The target is a bacterial Sel1 repeat family protein.

Target sequence: MYANGEGVPEDDAESVRWYRLAAEQGLAVAQSHLGAMYANGEGVPEDLVYARMWFDLSAAQGNETAQGNKEIVEQRMTPEQIAEAQRLSAEWLEAHPPGLEDGY

Starting minibinder: QSAAEAIAEIFDALKNAEGEDDEEELDKVFEKVDEKMEKVFEENGESEEEFRSFRKFLKNLKRPIRRERAERRARRRQ

This is the structural model for those sequences.
């Protein structure tokens, strides 16, 4: 289903904090995992819009797991939810300095 | 060096290593990161629980990073 820790107990609120910090810094695997946490409601309330947003940012960096999970989560979303997730992804990219996106 | 600065440097190093296909280089990054975290913990007197939490988090990142590398290599083998 979603490729993440397989129901590991330490995926709690403290774990979300670390994944969010890493995801905000542009670490693609952290963005993918944070997306999965939102998709499953692990450590955060389930939120498919945020899940799709983080998967999108991670997939844009070439993360294959995130690309697959993005396609899966879209099947559970309305067109309006998908559009909102896309807007959030764009806002995130605008809010982060160019140095974080200088990955070639 | 403050703990916050060190953590930011660690994430930056991991982000740069994410695109690296060389498994030995990735292992070197994780070793360097672990050494840096231990030094930061000793120098700043941070809560042992918080550093334990961060080290567990870093350990949980290693497998996904290796999986993405293996997946890229598999795709290049036509």
């Amino acid at each position: 289903m979603y490729a993440n820790g397989e129901g590991v107990p330490e995926d709690d609120a403290e774990s979300v904090r670390w994944y969010r910090l890493a995801a905000e810094q542009g670490l693609a695997v952290a963005q993918s995992h944070l997306g999965a946490m939102y998709a499953n409601g692990e450590g955060v309330p389930e939120d498919l819009v945020y899940a799709r947003m983080w998967f999108d940012l991670s997939a844009a960096q070439g993360n294959e797991t995130a690309q697959g999970n993005k396609e899966i989560v879209e099947q559970r979303m309305t067109p309006e939810q998908i559009a909102e997730a896309q807007r959030l992804s764009a806002e995130w990219l605008e809010a982060h300095p160019p140095g974080l996106e200088d990955g070639y | 060096q403050s703990a916050a600065e060190a953590i930011a440097e660690i994430f930056d190093a991991l982000k740069n290593a994410e695109g690296e296909d060389d498994e030995e280089e990735l292992d070197k990054v994780f070793e360097k990161v672990d050494e840096k975290m231990e030094k930061v913990f000793e120098e700043n007197g941070e809560s042992e629980e918080e550093f334990r939490s961060f080290r567990k988090f870093l350990k949980n990142l290693k497998r996904p990073i290796r999986r993405e590398r293996a997946e890229r290599r598999a795709r290049r083998r036509q």

All structures and outcomes described here are computed predictions, and none comes from an experiment.

The first step swaps R75Q in the binder's third helix, and the predicted effect is strongly negative. R75 lies against the target's E64 and forms a salt bridge with it, whereas the variant cannot be placed reliably on the target. Glutamine is shorter and neutral, so the lost charge pair is a likely cause. The starting design remains the incumbent, the best design so far and the base for each new swap.

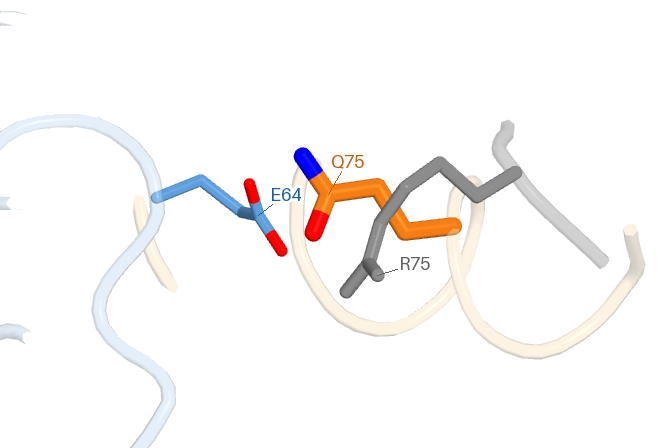
R75Q beside target E64, overlaid on the earlier pose, with the old side chain gray, the new one orange and target residues blue. Only one of the repeated predictions is pictured each time, with dashes for its possible hydrogen bonds; the text follows the consensus of the predictions, so the two can differ.

Step 2 pairs K15Y in the first helix with E50Q in the third, and is expected to hurt. Binder K15 rests on the target's loop residue G26; Y15 instead meets L27 and hydrogen-bonds to the V29 backbone. Binder E50 has a salt bridge to target R17 and leans on W18, while Q50 only grazes E14 and W18. The binder also shifts, pulling its F11 off target L21 and Q25 and bringing its E49 near the like-charged target D11. Either swap could be responsible, and neither is kept.

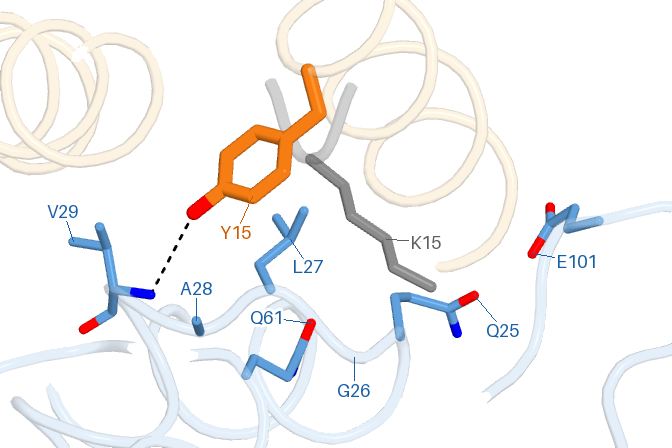
K15Y with the target's Q25 to V29 stretch and Q61.

L61W, in the third helix, is predicted to diminish binding sharply. The incumbent's leucine touches target Y19, but with tryptophan there is no dependable model of the complex. The indole may be too bulky for the space.

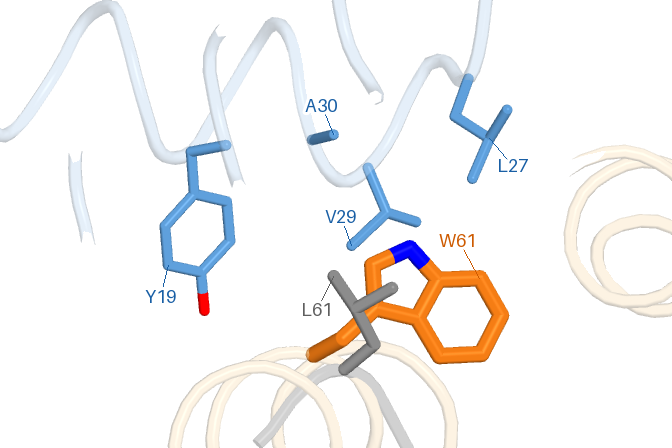
L61W among target Y19, L27, V29 and A30.

Step 4 tries F57Y, one turn earlier on that helix, and the predicted effect is strongly negative. Binder F57 sits against the target's aromatic W18 and Y19, and the tyrosine variant finds no settled position. Only a hydroxyl is added, which suggests a snug site with little room or no partner for a polar tip.

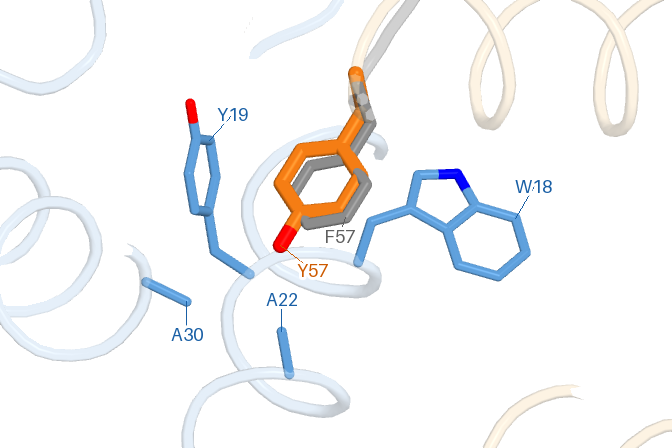
F57Y near target W18, Y19, A22 and A30.

Together, L61E and E71R are expected to hurt a great deal. In the incumbent, L61 contacts target Y19 and E71, further along the third helix, contacts target E64; the variant's placement is uncertain. Burying a carboxylate in place of leucine is a plausible cost, though this step cannot separate the two swaps.

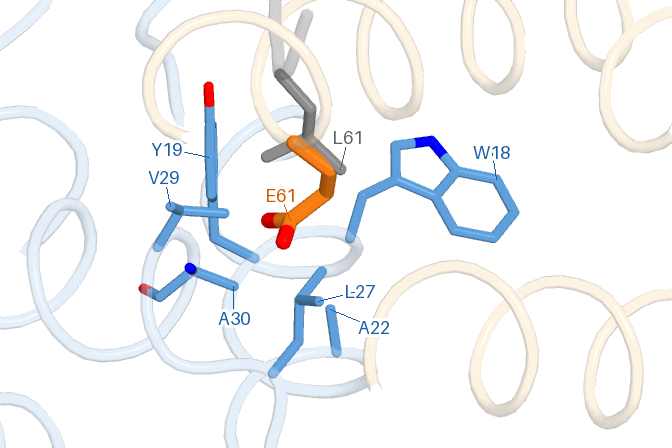
L61E overlaid on the earlier pose, with target residues including Y19, V29 and A30.

With F57R, predicted binding falls steeply. The phenyl ring that rests on target W18 and Y19 gives way to a flexible, charged chain, and no reliable complex emerges. Arginine is probably a poor match for this largely nonpolar patch.

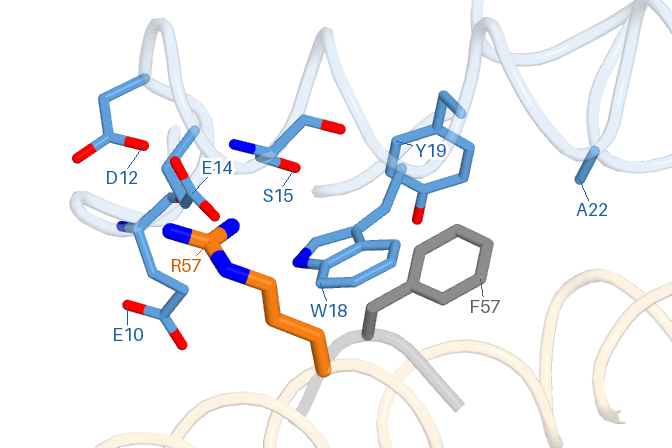
F57R overlaid on the earlier pose, with target residues including E14, S15, W18 and Y19.

Step 7, F57W, is predicted to diminish binding greatly. Tryptophan keeps the aromatic character of the residue facing target W18 and Y19, yet the variant has no trustworthy placement. Alongside tyrosine and arginine, this suggests that the site resists side chains longer or more polar than phenylalanine.

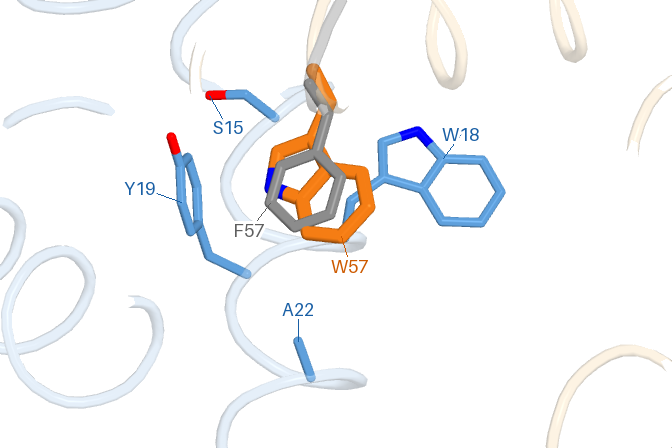
F57W beside target S15, W18, Y19 and A22.

Combining F11Y in the first helix with E50R leaves predicted binding about the same. Binder F11 covers target L21, A22 and Q25, whereas Y11 moves to L27. R50 still touches target W18, but its salt bridge is to E14, and it sits near R17, now a like charge. As the binder shifts, its A3 reaches W18 and its I7 moves from W18 to L21 and A22, while its L14 and K15 leave the target loop. Gains and losses may cancel, and the incumbent stays.

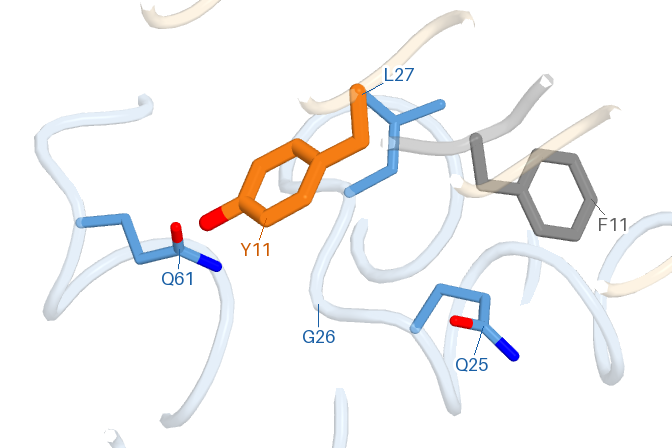
F11Y with target Q25, G26, L27 and Q61, the old binder overlaid on the new pose.

For L14I in the first helix together with F57I, the predicted effect is negative. I14 keeps the leucine's contact with target L27, and I57 keeps W18 and Y19 while adding S15. Binder L61 gains target A30, and binder E50 loses W18. These contacts do not clearly explain the decline. Isoleucine may fit the aromatic patch less well than a flat ring, but either swap could carry the cost, and both are dropped.

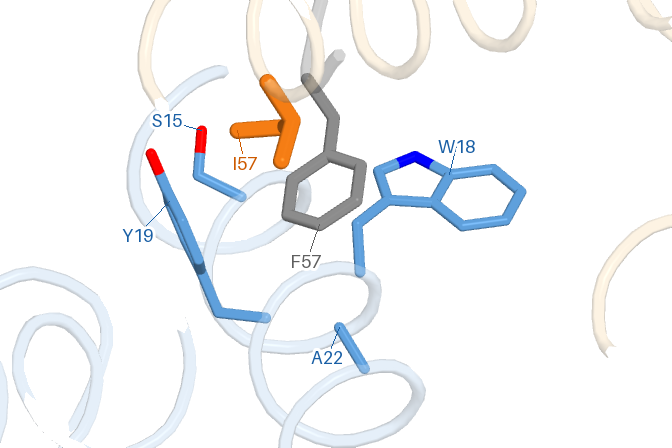
F57I beside target S15, W18, Y19 and A22.

Step 10 makes E68N and E71Y in the third helix and is expected to hurt severely. Binder E68 rests against target N63 and hydrogen-bonds to the backbone of E64 and T65, as well as to the T65 side chain; binder E71 touches E64. The variant cannot be positioned with any certainty. A shorter, neutral asparagine may fail to hold that network, although the tyrosine could also contribute.

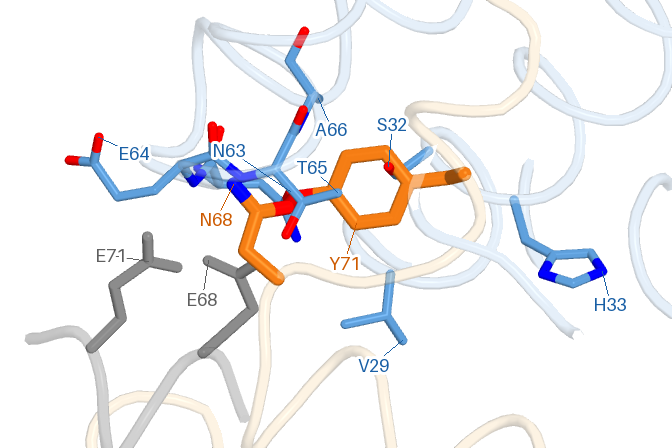
E68N and E71Y overlaid on the earlier pose, with target residues including N63, E64 and T65.

E71K on its own is predicted to boost binding. Like the glutamate, K71 lies against target E64, and it adds a hydrogen bond to T65. Removing a negative charge beside E64 probably helps too. Elsewhere, binder F11 and F41 gain target W18 and binder K15 gains L27, while binder I7 and E50 lose W18 and binder L61 leaves Y19. The result hints that L61E was the greater problem in step 5, though arginine need not behave like lysine. The E71K variant becomes the incumbent.

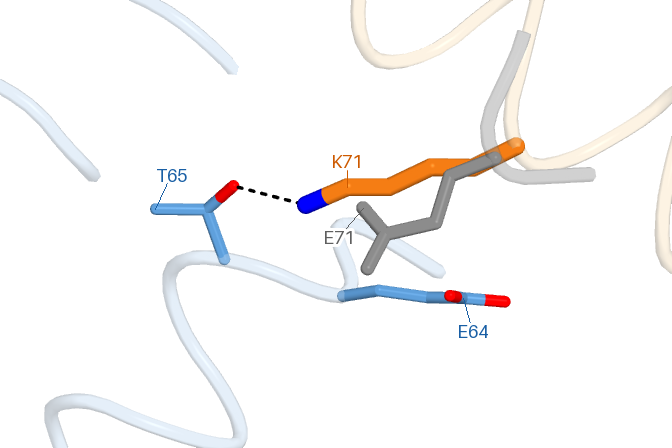
E71K beside target E64 and T65.

Step 12 adds P64M in the third helix, and the predicted effect is positive. The binder's proline touches only target V29, while methionine reaches Y19 and H33 as well. Binder E18 loses some contact with V29. The long, flexible, nonpolar side chain seems to fill space that proline leaves empty, and removing a proline may also steady the helix. P64M joins E71K in the incumbent.

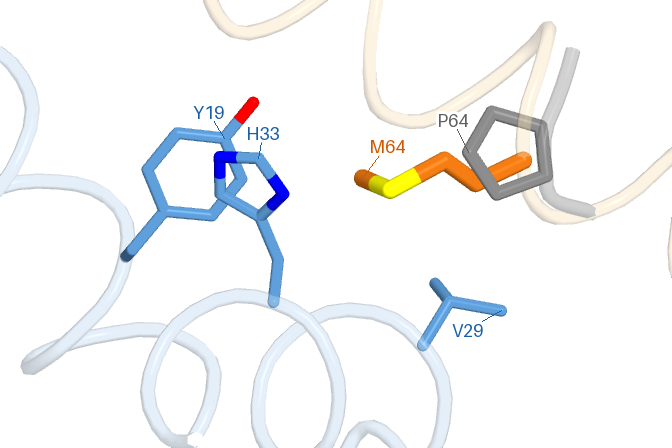
P64M among target Y19, V29 and H33.

A3L, near the start of the first helix, has a neutral predicted effect. The alanine has no lasting contact with the target, and leucine merely brushes target R17. The position appears too peripheral for extra bulk to matter, and the swap is not kept.

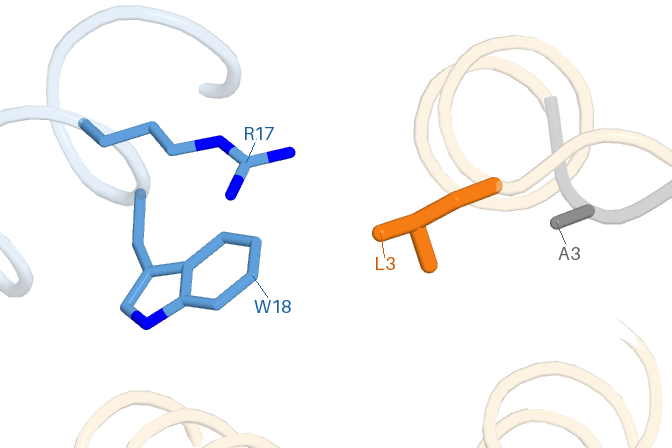
A3L near target R17 and W18.

In step 14, I7L and I10V, both in the first helix, are together expected to help. The incumbent's I7 has no stable target contact, whereas L7 settles against target W18. Binder position 10 makes no steady contact as either isoleucine or valine. Leucine on the indole ring is the visible change, but neither swap is tested alone, so the credit belongs to the pair. Both enter the incumbent.

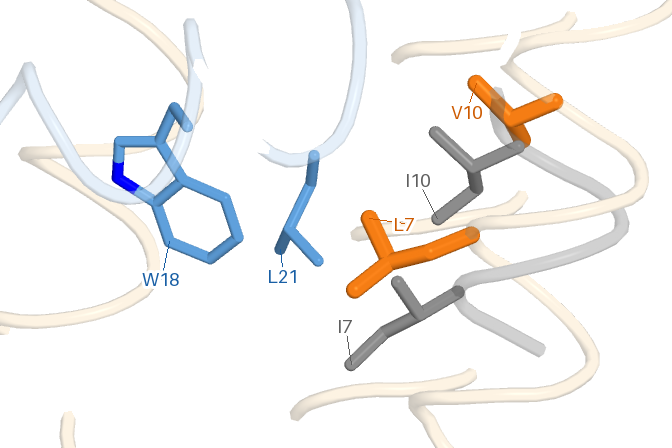
I7L and I10V with target W18 and L21.

G19K, in the first helix, is expected neither to help nor to hurt. Neither glycine nor lysine engages the target from here, which fits the outcome. Binder K15 gains a hydrogen bond to the backbone of target Q25, with no evident benefit, and the incumbent is unchanged.

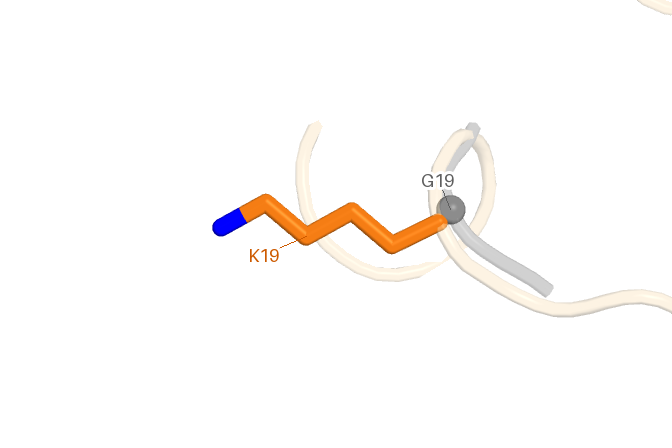
G19K, with no target residue close enough to draw.

Step 16 tries E49R in the third helix, and predicted binding holds about level. The glutamate has no steady partner on the target, while arginine forms a salt bridge with target E14. A charge pair at the rim may gain little over contact with water. The swap is left out.

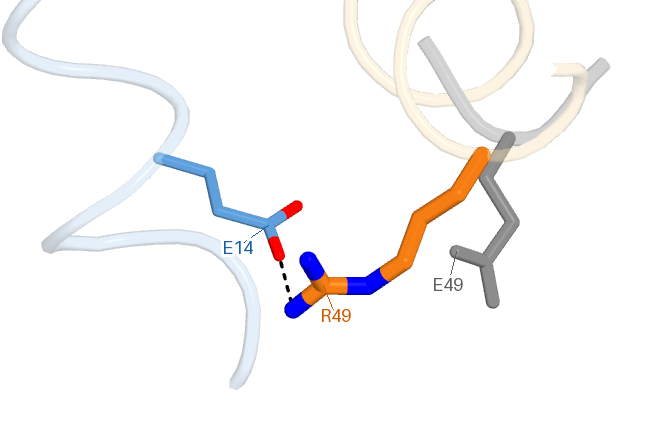
E49R beside target E14.

The best design overall carries I7L, I10V, P64M and E71K. It is predicted to bind much better than the starting design, and its interface is modelled with confidence.

Final minibinder: QSAAEALAEVFDALKNAEGEDDEEELDKVFEKVDEKMEKVFEENGESEEEFRSFRKFLKNLKRMIRRERAKRRARRRQ

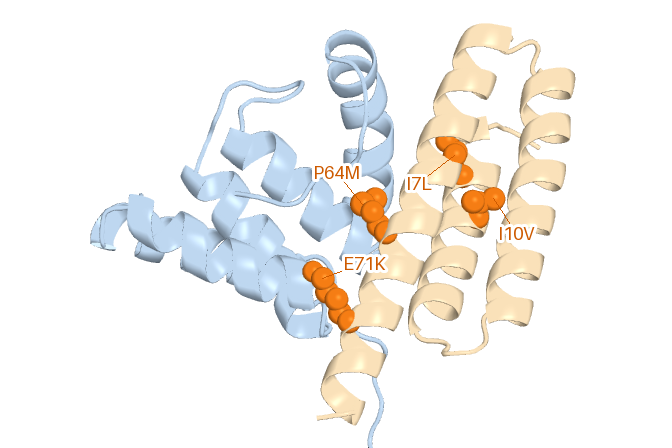
The final complex, with the target pale blue, the binder pale orange and the side chains changed from the start as orange spheres.

The predictions favor a binder that covers the target's nonpolar surface closely. Target W18 is central, met by binder L7, F41, F54 and F57 and hydrogen-bonded by binder S53. Position 57, which also meets target Y19, does best as phenylalanine among the residues tried. Binder L61, M64 and I65 gather around target V29, where leucine suits position 61 and a long nonpolar side chain suits 64. On the first helix, F11, L14 and K15 cover target L27, and E18 hydrogen-bonds to the backbone of target A28 and V29.

Around target E64 and T65, the predictions favor polar partners: glutamate at binder position 68 to accept hydrogen bonds, lysine at 71 and arginine at 75. At the other end, binder E50 and K56 pair with target R17 and D11, though the E50 pairing appears replaceable when the binder shifts.

The swaps to avoid, by these predictions, are larger or more polar residues at binder position 57, tryptophan and probably an acid at 61, and loss of the positive charge at 75. Extra bulk or charge at the peripheral positions 3, 19 and 49 brings no expected gain.